The target is an EfeO-type cupredoxin-like domain-containing protein from Hyphomicrobiales, possibly a single domain of it.

Target sequence: MCATRPNPVLTALAATLAVFLFDPSAPASAKEMRVTISNFTFEPQTTTIARGETVRFVNSDDMVHVVVATDGSFRSEALDTGDSFTAAFTKPGSFTYFCGLHPFMKGTIVVK

Starting nanobody binder, numbered sequentially along the chain: EVQLVESGGGLVQAGGSLRLSCVASGITGNLELAAWYRQPPGNERDWVATIYSGKPYYADSVKGRFTVSRDNAKNTLYLQMNSLEPEDTATYYCWDFDNEIWGQGTLVTVSS

All structures and outcomes here are model predictions, untested by experiment.

## Step 1: CDR2 and CDR3

Q: Do Y52N and F97W disrupt the binder's association with the target?

A: Yes, predicted association is disrupted, and the starting sequence remains the working design. The binder's Tyr52 lies against target Val64 and Asp80, and its Phe97 against target Val66, Arg75 and Glu77. One ring is removed and the other enlarged, but the variant has no reliable pose to show which matters.

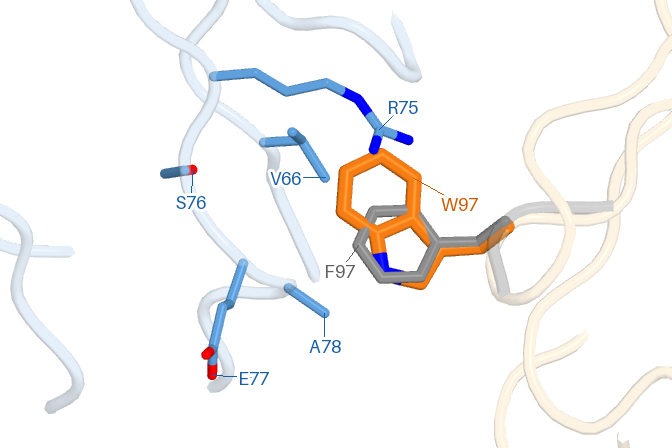
F97W, overlaid on the earlier pose near target Val66, Arg75 and Glu77, with the old side chain gray, the new one orange and target residues blue. Dashes in these pictures mark polar contacts in a single prediction; the text follows the consensus of the predictions, so the two can differ.

## Step 2: Positions 52 and 95

Q: Is binding diminished in the Y52K, W95N variant?

A: No, predicted binding is about the same, and neither substitution is kept. Lys52 preserves tyrosine's packing on target Val64 and Asp80, reaches Ala78 and forms a salt bridge with Asp80. Asn95 gives up tryptophan's contact with target Leu101, while the binder's Phe97 trades target Glu77 for Gly100 and Leu101. Gains and losses may cancel.

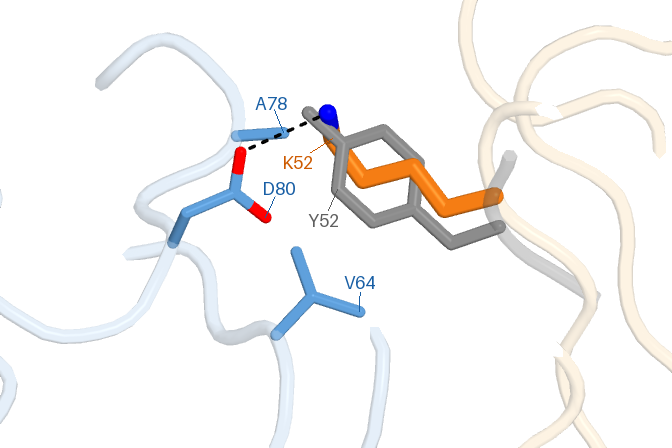
Y52K beside target Val64, Ala78 and Asp80.

## Step 3: Positions 57 and 97

Q: Are Y57T and F97M neutral as far as binding goes?

A: No, the pair is predicted to be detrimental and is dropped. The binder loses the CDR2 ring resting on target Met63 and the CDR3 ring beside target Val66 and Arg75. Small threonine and flexible methionine may cover these surfaces less well, though the new pose is too uncertain to tell.

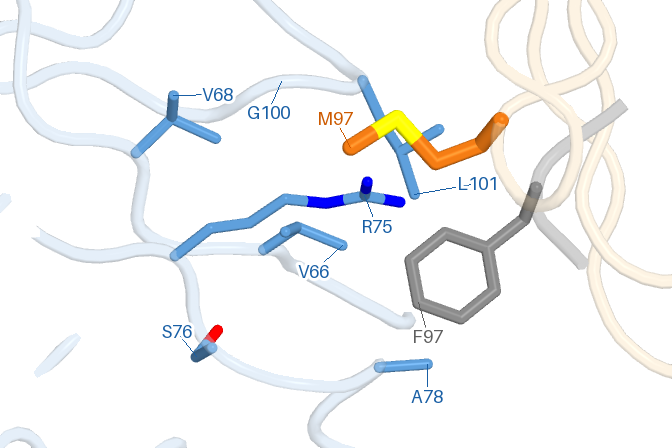
F97M among target Val66, Val68, Arg75 and Leu101.

## Step 4: Position 100

Q: What's the binding outcome of E100D?

A: A predicted improvement, and Asp100 joins the working design. In CDR3, Glu100 packs against target Arg75 and forms a salt bridge with it. Aspartate keeps the negative charge but is one carbon shorter and only grazes that arginine, so these contacts do not explain the gain.

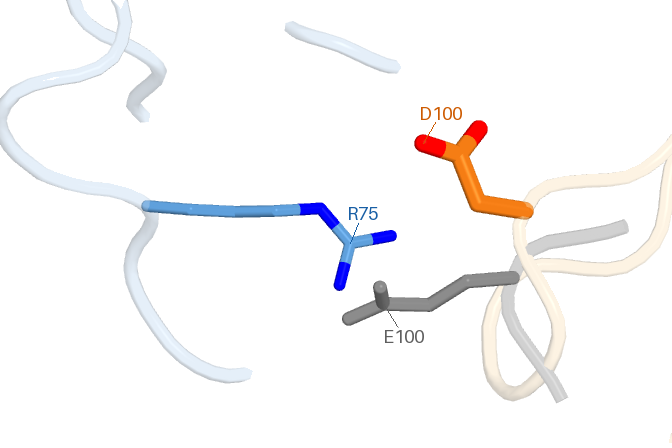
E100D next to target Arg75.

## Step 5: Positions 57 and 100

Q: Could Y57W and D100V give the binder a tighter hold?

A: No, the modelled hold is far looser, so both are discarded. The binder's Tyr57, now against target Met63 and Val64, becomes bulkier, and its negative charge near target Arg75 disappears. Crowding or lost attraction could be responsible, but no dependable pose emerges.

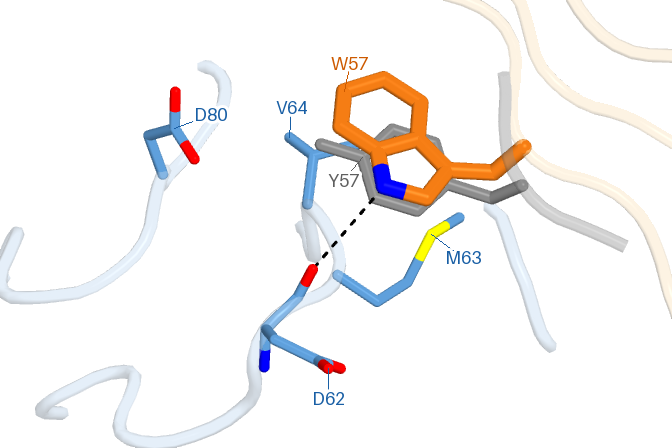
Y57W beside target Asp62, Met63, Val64 and Asp80.

## Step 6: CDR1 and CDR2

Q: Any binding benefit from L33I, T50F and Y52N?

A: None. They are a large predicted liability and are not kept. The binder's Leu33 in CDR1 packs on target Leu101, Thr50 brushes target Met63, Val64 and Leu101, and Tyr52 covers target Val64, Ala78 and Asp80. Phenylalanine may overfill threonine's space, but with no trustworthy pose, any of the three could be at fault.

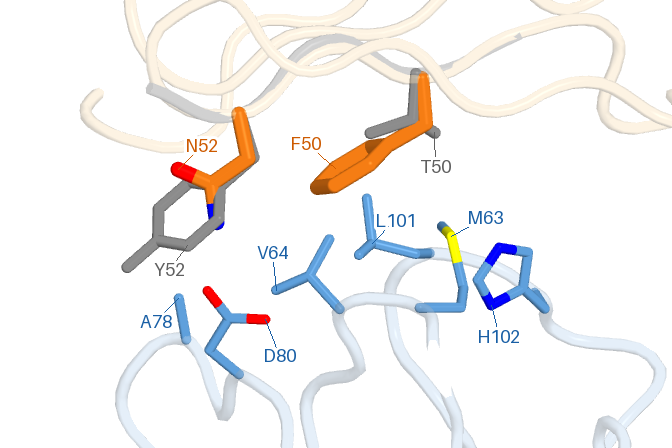
T50F and Y52N, overlaid on the earlier pose near target Met63, Val64, Asp80 and Leu101.

## Step 7: Positions 33, 50 and 95

Q: Do L33I, T50M and W95F disrupt association?

A: Yes, predicted association is severely disrupted, and the working design stands. All three original side chains touch target Leu101. Their replacements are hydrophobic, yet the model cannot place the variant with confidence, suggesting that shape matters here as well as nonpolar character.

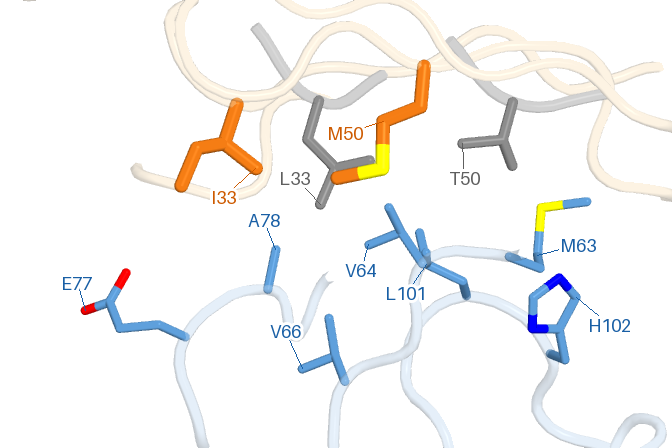
T50M and L33I near target Met63, Val64, Val66 and Leu101.

## Step 8: Position 57

Q: Is binding diminished in the Y57F variant?

A: Yes, predicted binding is greatly diminished, and Tyr57 stays. Phenylalanine lacks only the hydroxyl of the ring that packs on target Met63 and Val64, yet the pose becomes unreliable. No hydrogen bond from that hydroxyl to the target is modelled, so the contacts leave the drop unexplained.

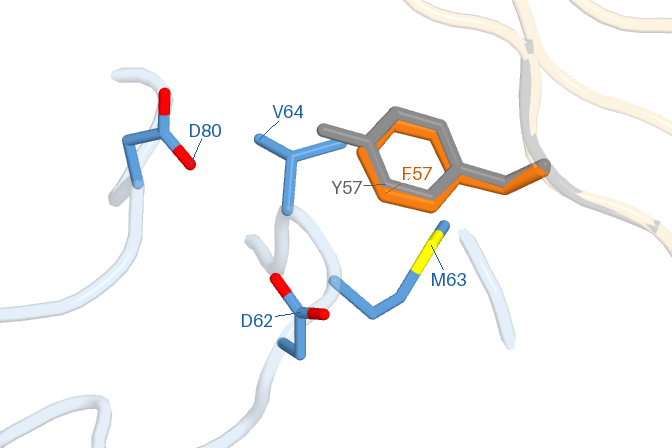
Y57F, overlaid on the earlier pose beside target Asp62, Met63, Val64 and Asp80.

## Step 9: Positions 33, 57 and 100

Q: Is the combination of L33F, Y57F and D100N neutral for binding?

A: No, it's strongly detrimental in the prediction and is set aside. It enlarges the side chain against target Leu101, alters the ring on target Met63 and Val64, and removes the charge near target Arg75. No clear pose results, but Y57F does that alone, so little is learned about the other two.

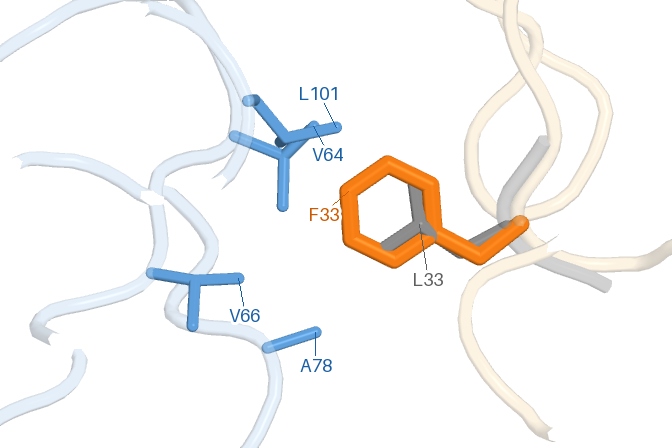
L33F, overlaid on the earlier pose near target Val64, Val66, Ala78 and Leu101.

## Step 10: Positions 33, 52 and 57

Q: What's the binding outcome of L33E, Y52H and Y57M?

A: A large predicted reduction, with nothing carried forward. A charge replaces the leucine against target Leu101, and both tyrosines around target Val64 are exchanged. Burying glutamate against a nonpolar side chain is usually costly, although an uncertain pose and three simultaneous changes leave the cause open.

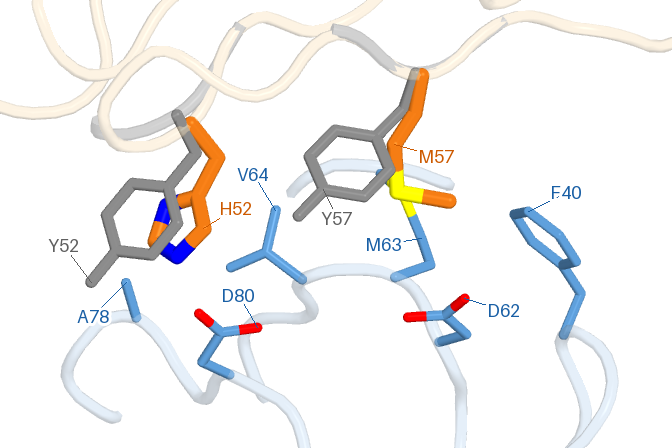
Y52H and Y57M, overlaid on the earlier pose near target Met63, Val64, Ala78 and Asp80.

## Step 11: Positions 33, 52 and 100

Q: Could L33G, Y52L and D100T tighten the binder's hold?

A: No, a much looser hold is predicted, and the working design is unchanged. Glycine has no side chain to offer target Leu101, leucine has less reach than tyrosine across target Val64, Ala78 and Asp80, and threonine brings no charge to target Arg75. Any of these might account for the missing pose.

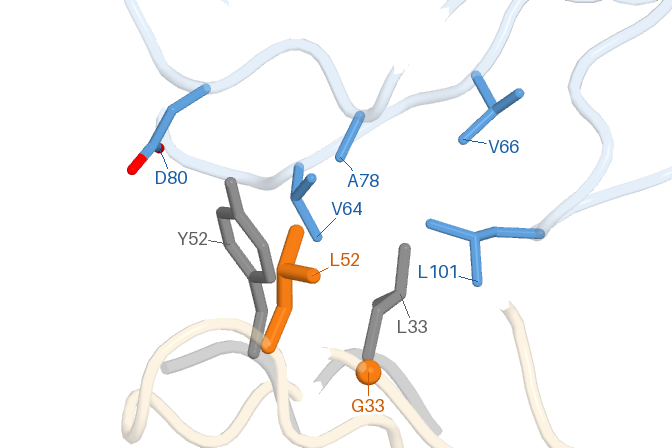
Y52L and L33G, overlaid on the earlier pose near target Val64, Ala78, Asp80 and Leu101.

## Step 12: Positions 33, 52 and 100 again

Q: Any binding benefit from L33V, Y52M and D100Q?

A: None. The model treats them as a serious liability, and they are dropped. Valine shortens the side chain facing target Leu101, methionine replaces the ring on target Val64, and glutamine is uncharged near target Arg75. These milder replacements also give no convincing pose.

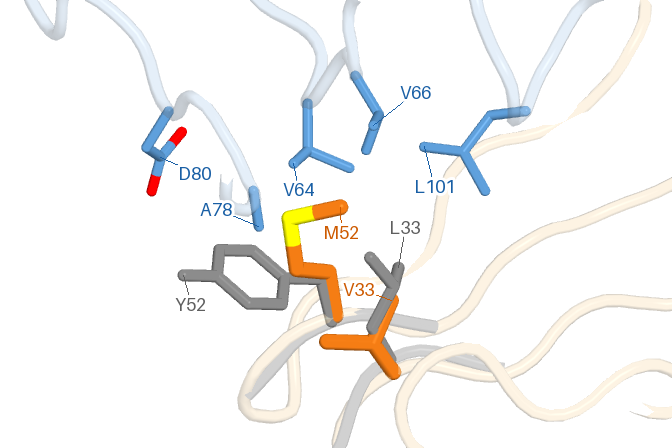
Y52M and L33V, overlaid on the earlier pose near target Val64, Ala78, Asp80 and Leu101.

## Step 13: Positions 33 and 52

Q: Do L33P and Y52M disrupt association?

A: Yes, the predicted disruption is large, so neither is adopted. The binder keeps Asp100 this time, but the side chains meeting target Leu101 and Val64 change, and the pose is again doubtful. Proline may distort the CDR1 backbone, though its effect cannot be separated from methionine's.

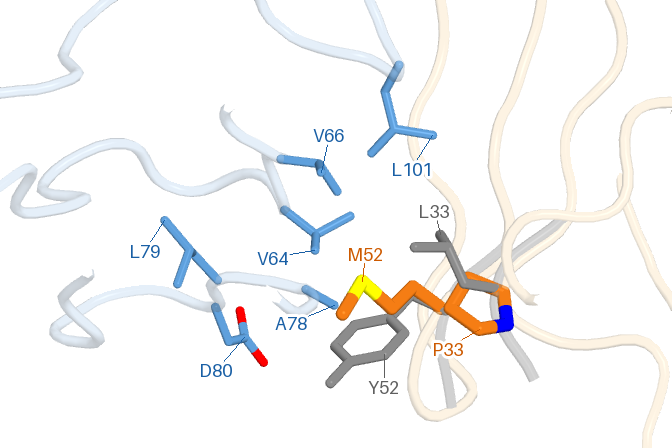
Y52M and L33P, overlaid on the earlier pose near target Val64, Ala78, Asp80 and Leu101.

## Step 14: CDR1 and CDR3

Q: Is binding diminished in the L33M, F97L variant?

A: Yes, sharply so in the prediction, and both are discarded. The binder's Leu33 meets target Leu101, while its Phe97 packs on target Val66, Arg75 and Glu77 and makes a backbone hydrogen bond to Arg75. Leucine may be a poor stand-in for that flat ring, but there is no firm pose to check.

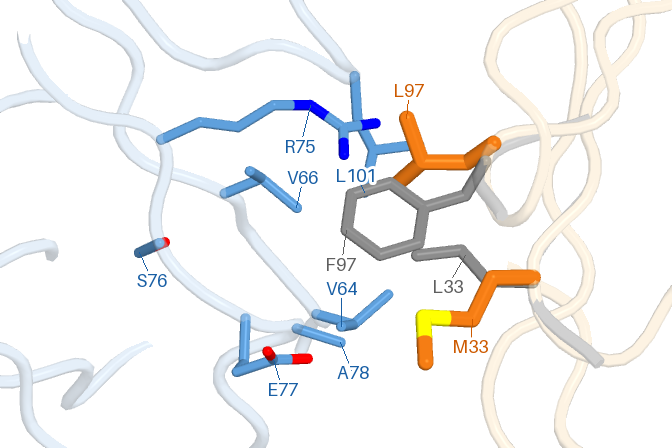
F97L and L33M, overlaid on the earlier pose near target Val66, Arg75, Glu77 and Leu101.

## Step 15: Positions 50 and 95

Q: Are T50M and W95R neutral for binding?

A: No, they are predicted to be highly detrimental and are not retained. Both positions border target Leu101, and the variant finds no credible pose. Since step 2 tolerates losing Trp95 alongside Y52K, the likelier suspects are the added charge at 95 or the added bulk at 50.

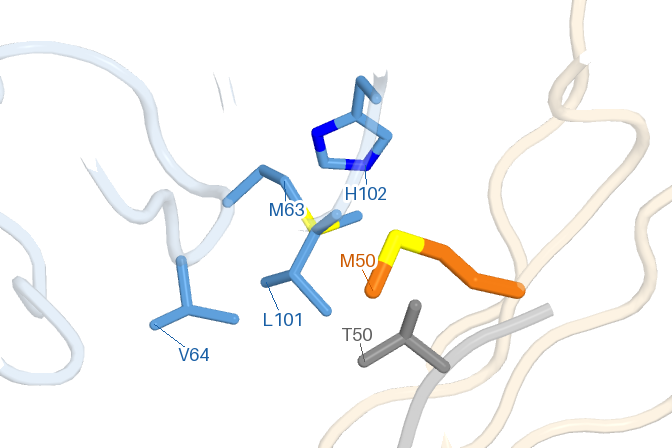
T50M near target Met63, Val64, Leu101 and His102.

## Step 16: Positions 57 and 97 again

Q: What's the binding outcome of Y57F with F97Y?

A: A predicted improvement, and both enter the working design. Phe57 packs on target Met63 and Val64 as tyrosine did. Tyr97 keeps the contacts with target Val66 and Arg75, including the backbone hydrogen bond, trades Glu77 for Val68, and hydrogen-bonds to the backbone of Ser76. The binder's Trp95 also gains target Gly100.

Y57F alone scores as a large loss in step 8, so F97Y makes the difference between the two variants, plausibly by anchoring CDR3 through its new hydrogen bond. Whether Phe57 adds anything is unknown.

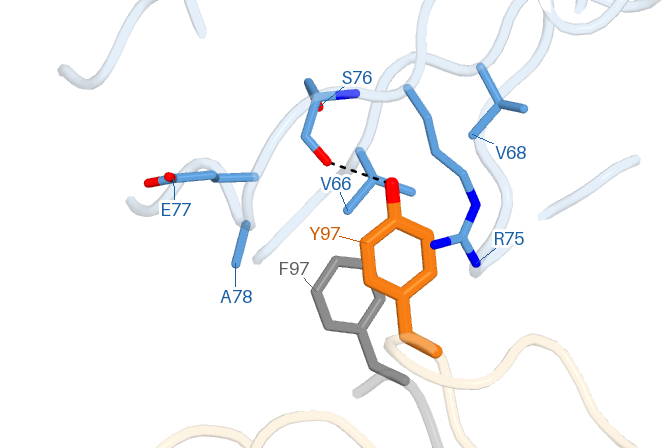
F97Y among target Val66, Val68, Arg75 and Ser76.

## Step 17: Positions 34, 53 and 56

Q: Could A34T, S53K and P56T give a tighter hold?

A: Yes, a tighter hold is predicted, and all three are carried forward. None of these CDR1 and CDR2 positions steadily touches the target before or after, but the binder's Asp100 gains a salt bridge with target Arg75. The effect may come indirectly through loop shape, and no single substitution can be credited.

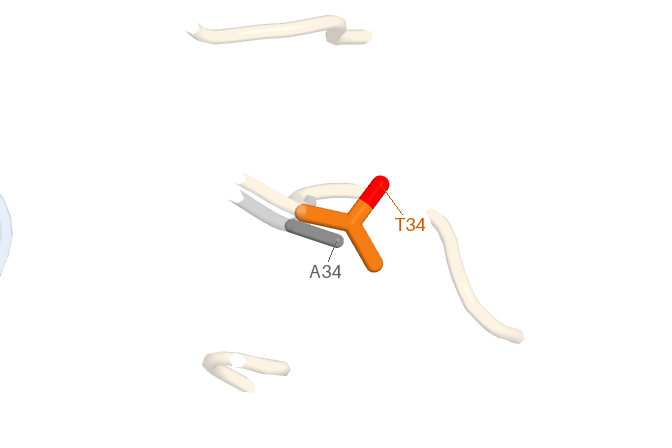
A34T, with no target residue close enough to be drawn.

## Step 18: Position 52

Q: Any binding benefit from Y52S?

A: None. It's a predicted liability, so Tyr52 stays. Tyrosine spans target Val64 and Ala78, whereas serine reaches only Val64, and the salt bridge from binder Asp100 to target Arg75 is lost as well. Reach appears to matter here, which fits the long lysine being tolerated in step 2.

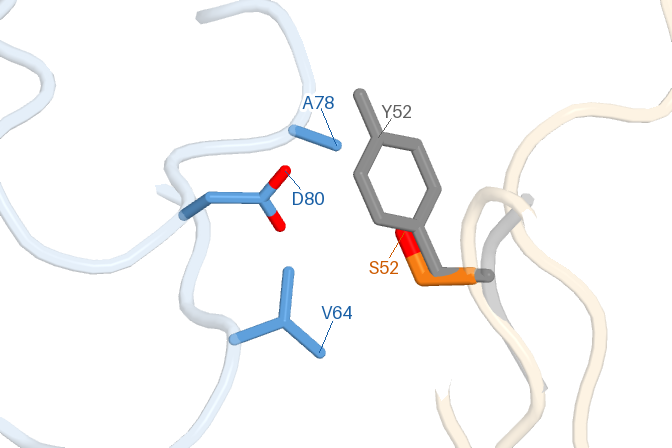
Y52S beside target Val64, Ala78 and Asp80.

## Step 19: Positions 52 and 97

Q: Do Y52N and Y97Q disrupt association?

A: Yes, predicted association is badly disrupted, and neither is kept. Asn52 only skims target Val64, Ala78 and Asp80. Gln97 still touches target Val66 and hydrogen-bonds to Arg75 and the Ser76 backbone, but loses the ring's packing on Val68 and Arg75. Binder Leu33 gains target Ala78, while binder Lys55 loses its salt bridge with target Asp80. Hydrogen bonds apparently cannot make up for the two lost rings.

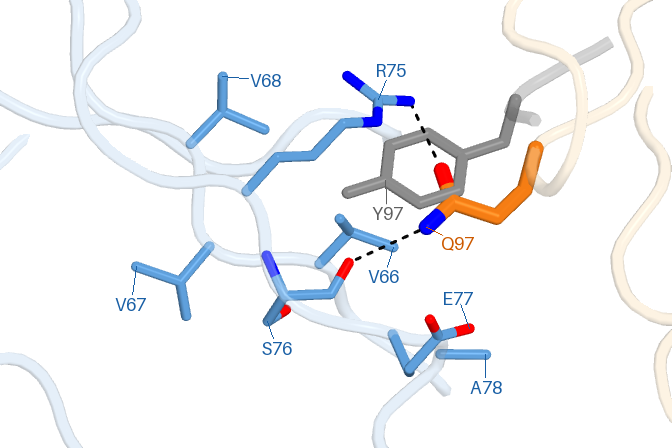
Y97Q among target Val66, Val68, Arg75 and Ser76.

## The resulting design

The best design overall comes from step 17 and carries A34T, S53K, P56T, Y57F, F97Y and E100D. Its predicted binding is far better than that of the starting sequence, and its modelled interface is moderately confident.

Final sequence: EVQLVESGGGLVQAGGSLRLSCVASGITGNLELTAWYRQPPGNERDWVATIYKGKTFYADSVKGRFTVSRDNAKNTLYLQMNSLEPEDTATYYCWDYDNDIWGQGTLVTVSS

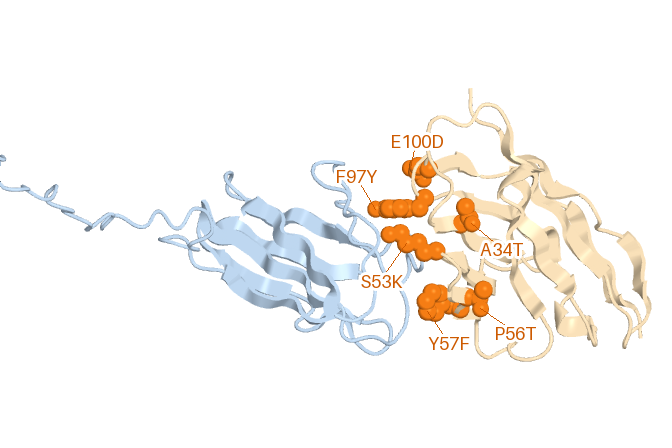
The whole final complex, with the target pale blue, the binder pale orange and side chains that differ from the start as orange spheres.

## What this target wants

The predictions favor close packing around the target's nonpolar loop residues. Binder Leu33, Thr50 and Trp95 surround target Leu101, whose backbone accepts or donates a hydrogen bond with framework Tyr37. Framework Trp47 covers target Phe40, Met63 and His102. Neither framework residue is varied here.

Aromatic side chains are favored at binder positions 52, 57 and 97. Tyr52 spans target Val64 and Ala78, with lysine a possible alternative, seen only alongside W95N. Position 57 covers target Met63 and Val64, and phenylalanine does well there only with Tyr97, which combines ring packing with a hydrogen bond to the target's Ser76 backbone. Complementary charges complete the interface, with binder Asp100 pairing with target Arg75 and binder Lys55 with target Asp80.

The predictions argue against short side chains at 52 and against giving up the ring at 97. Replacing Leu33, enlarging Thr50 and removing the charge of Asp100 also accompany large predicted losses, but always with other substitutions, so those cautions are less certain.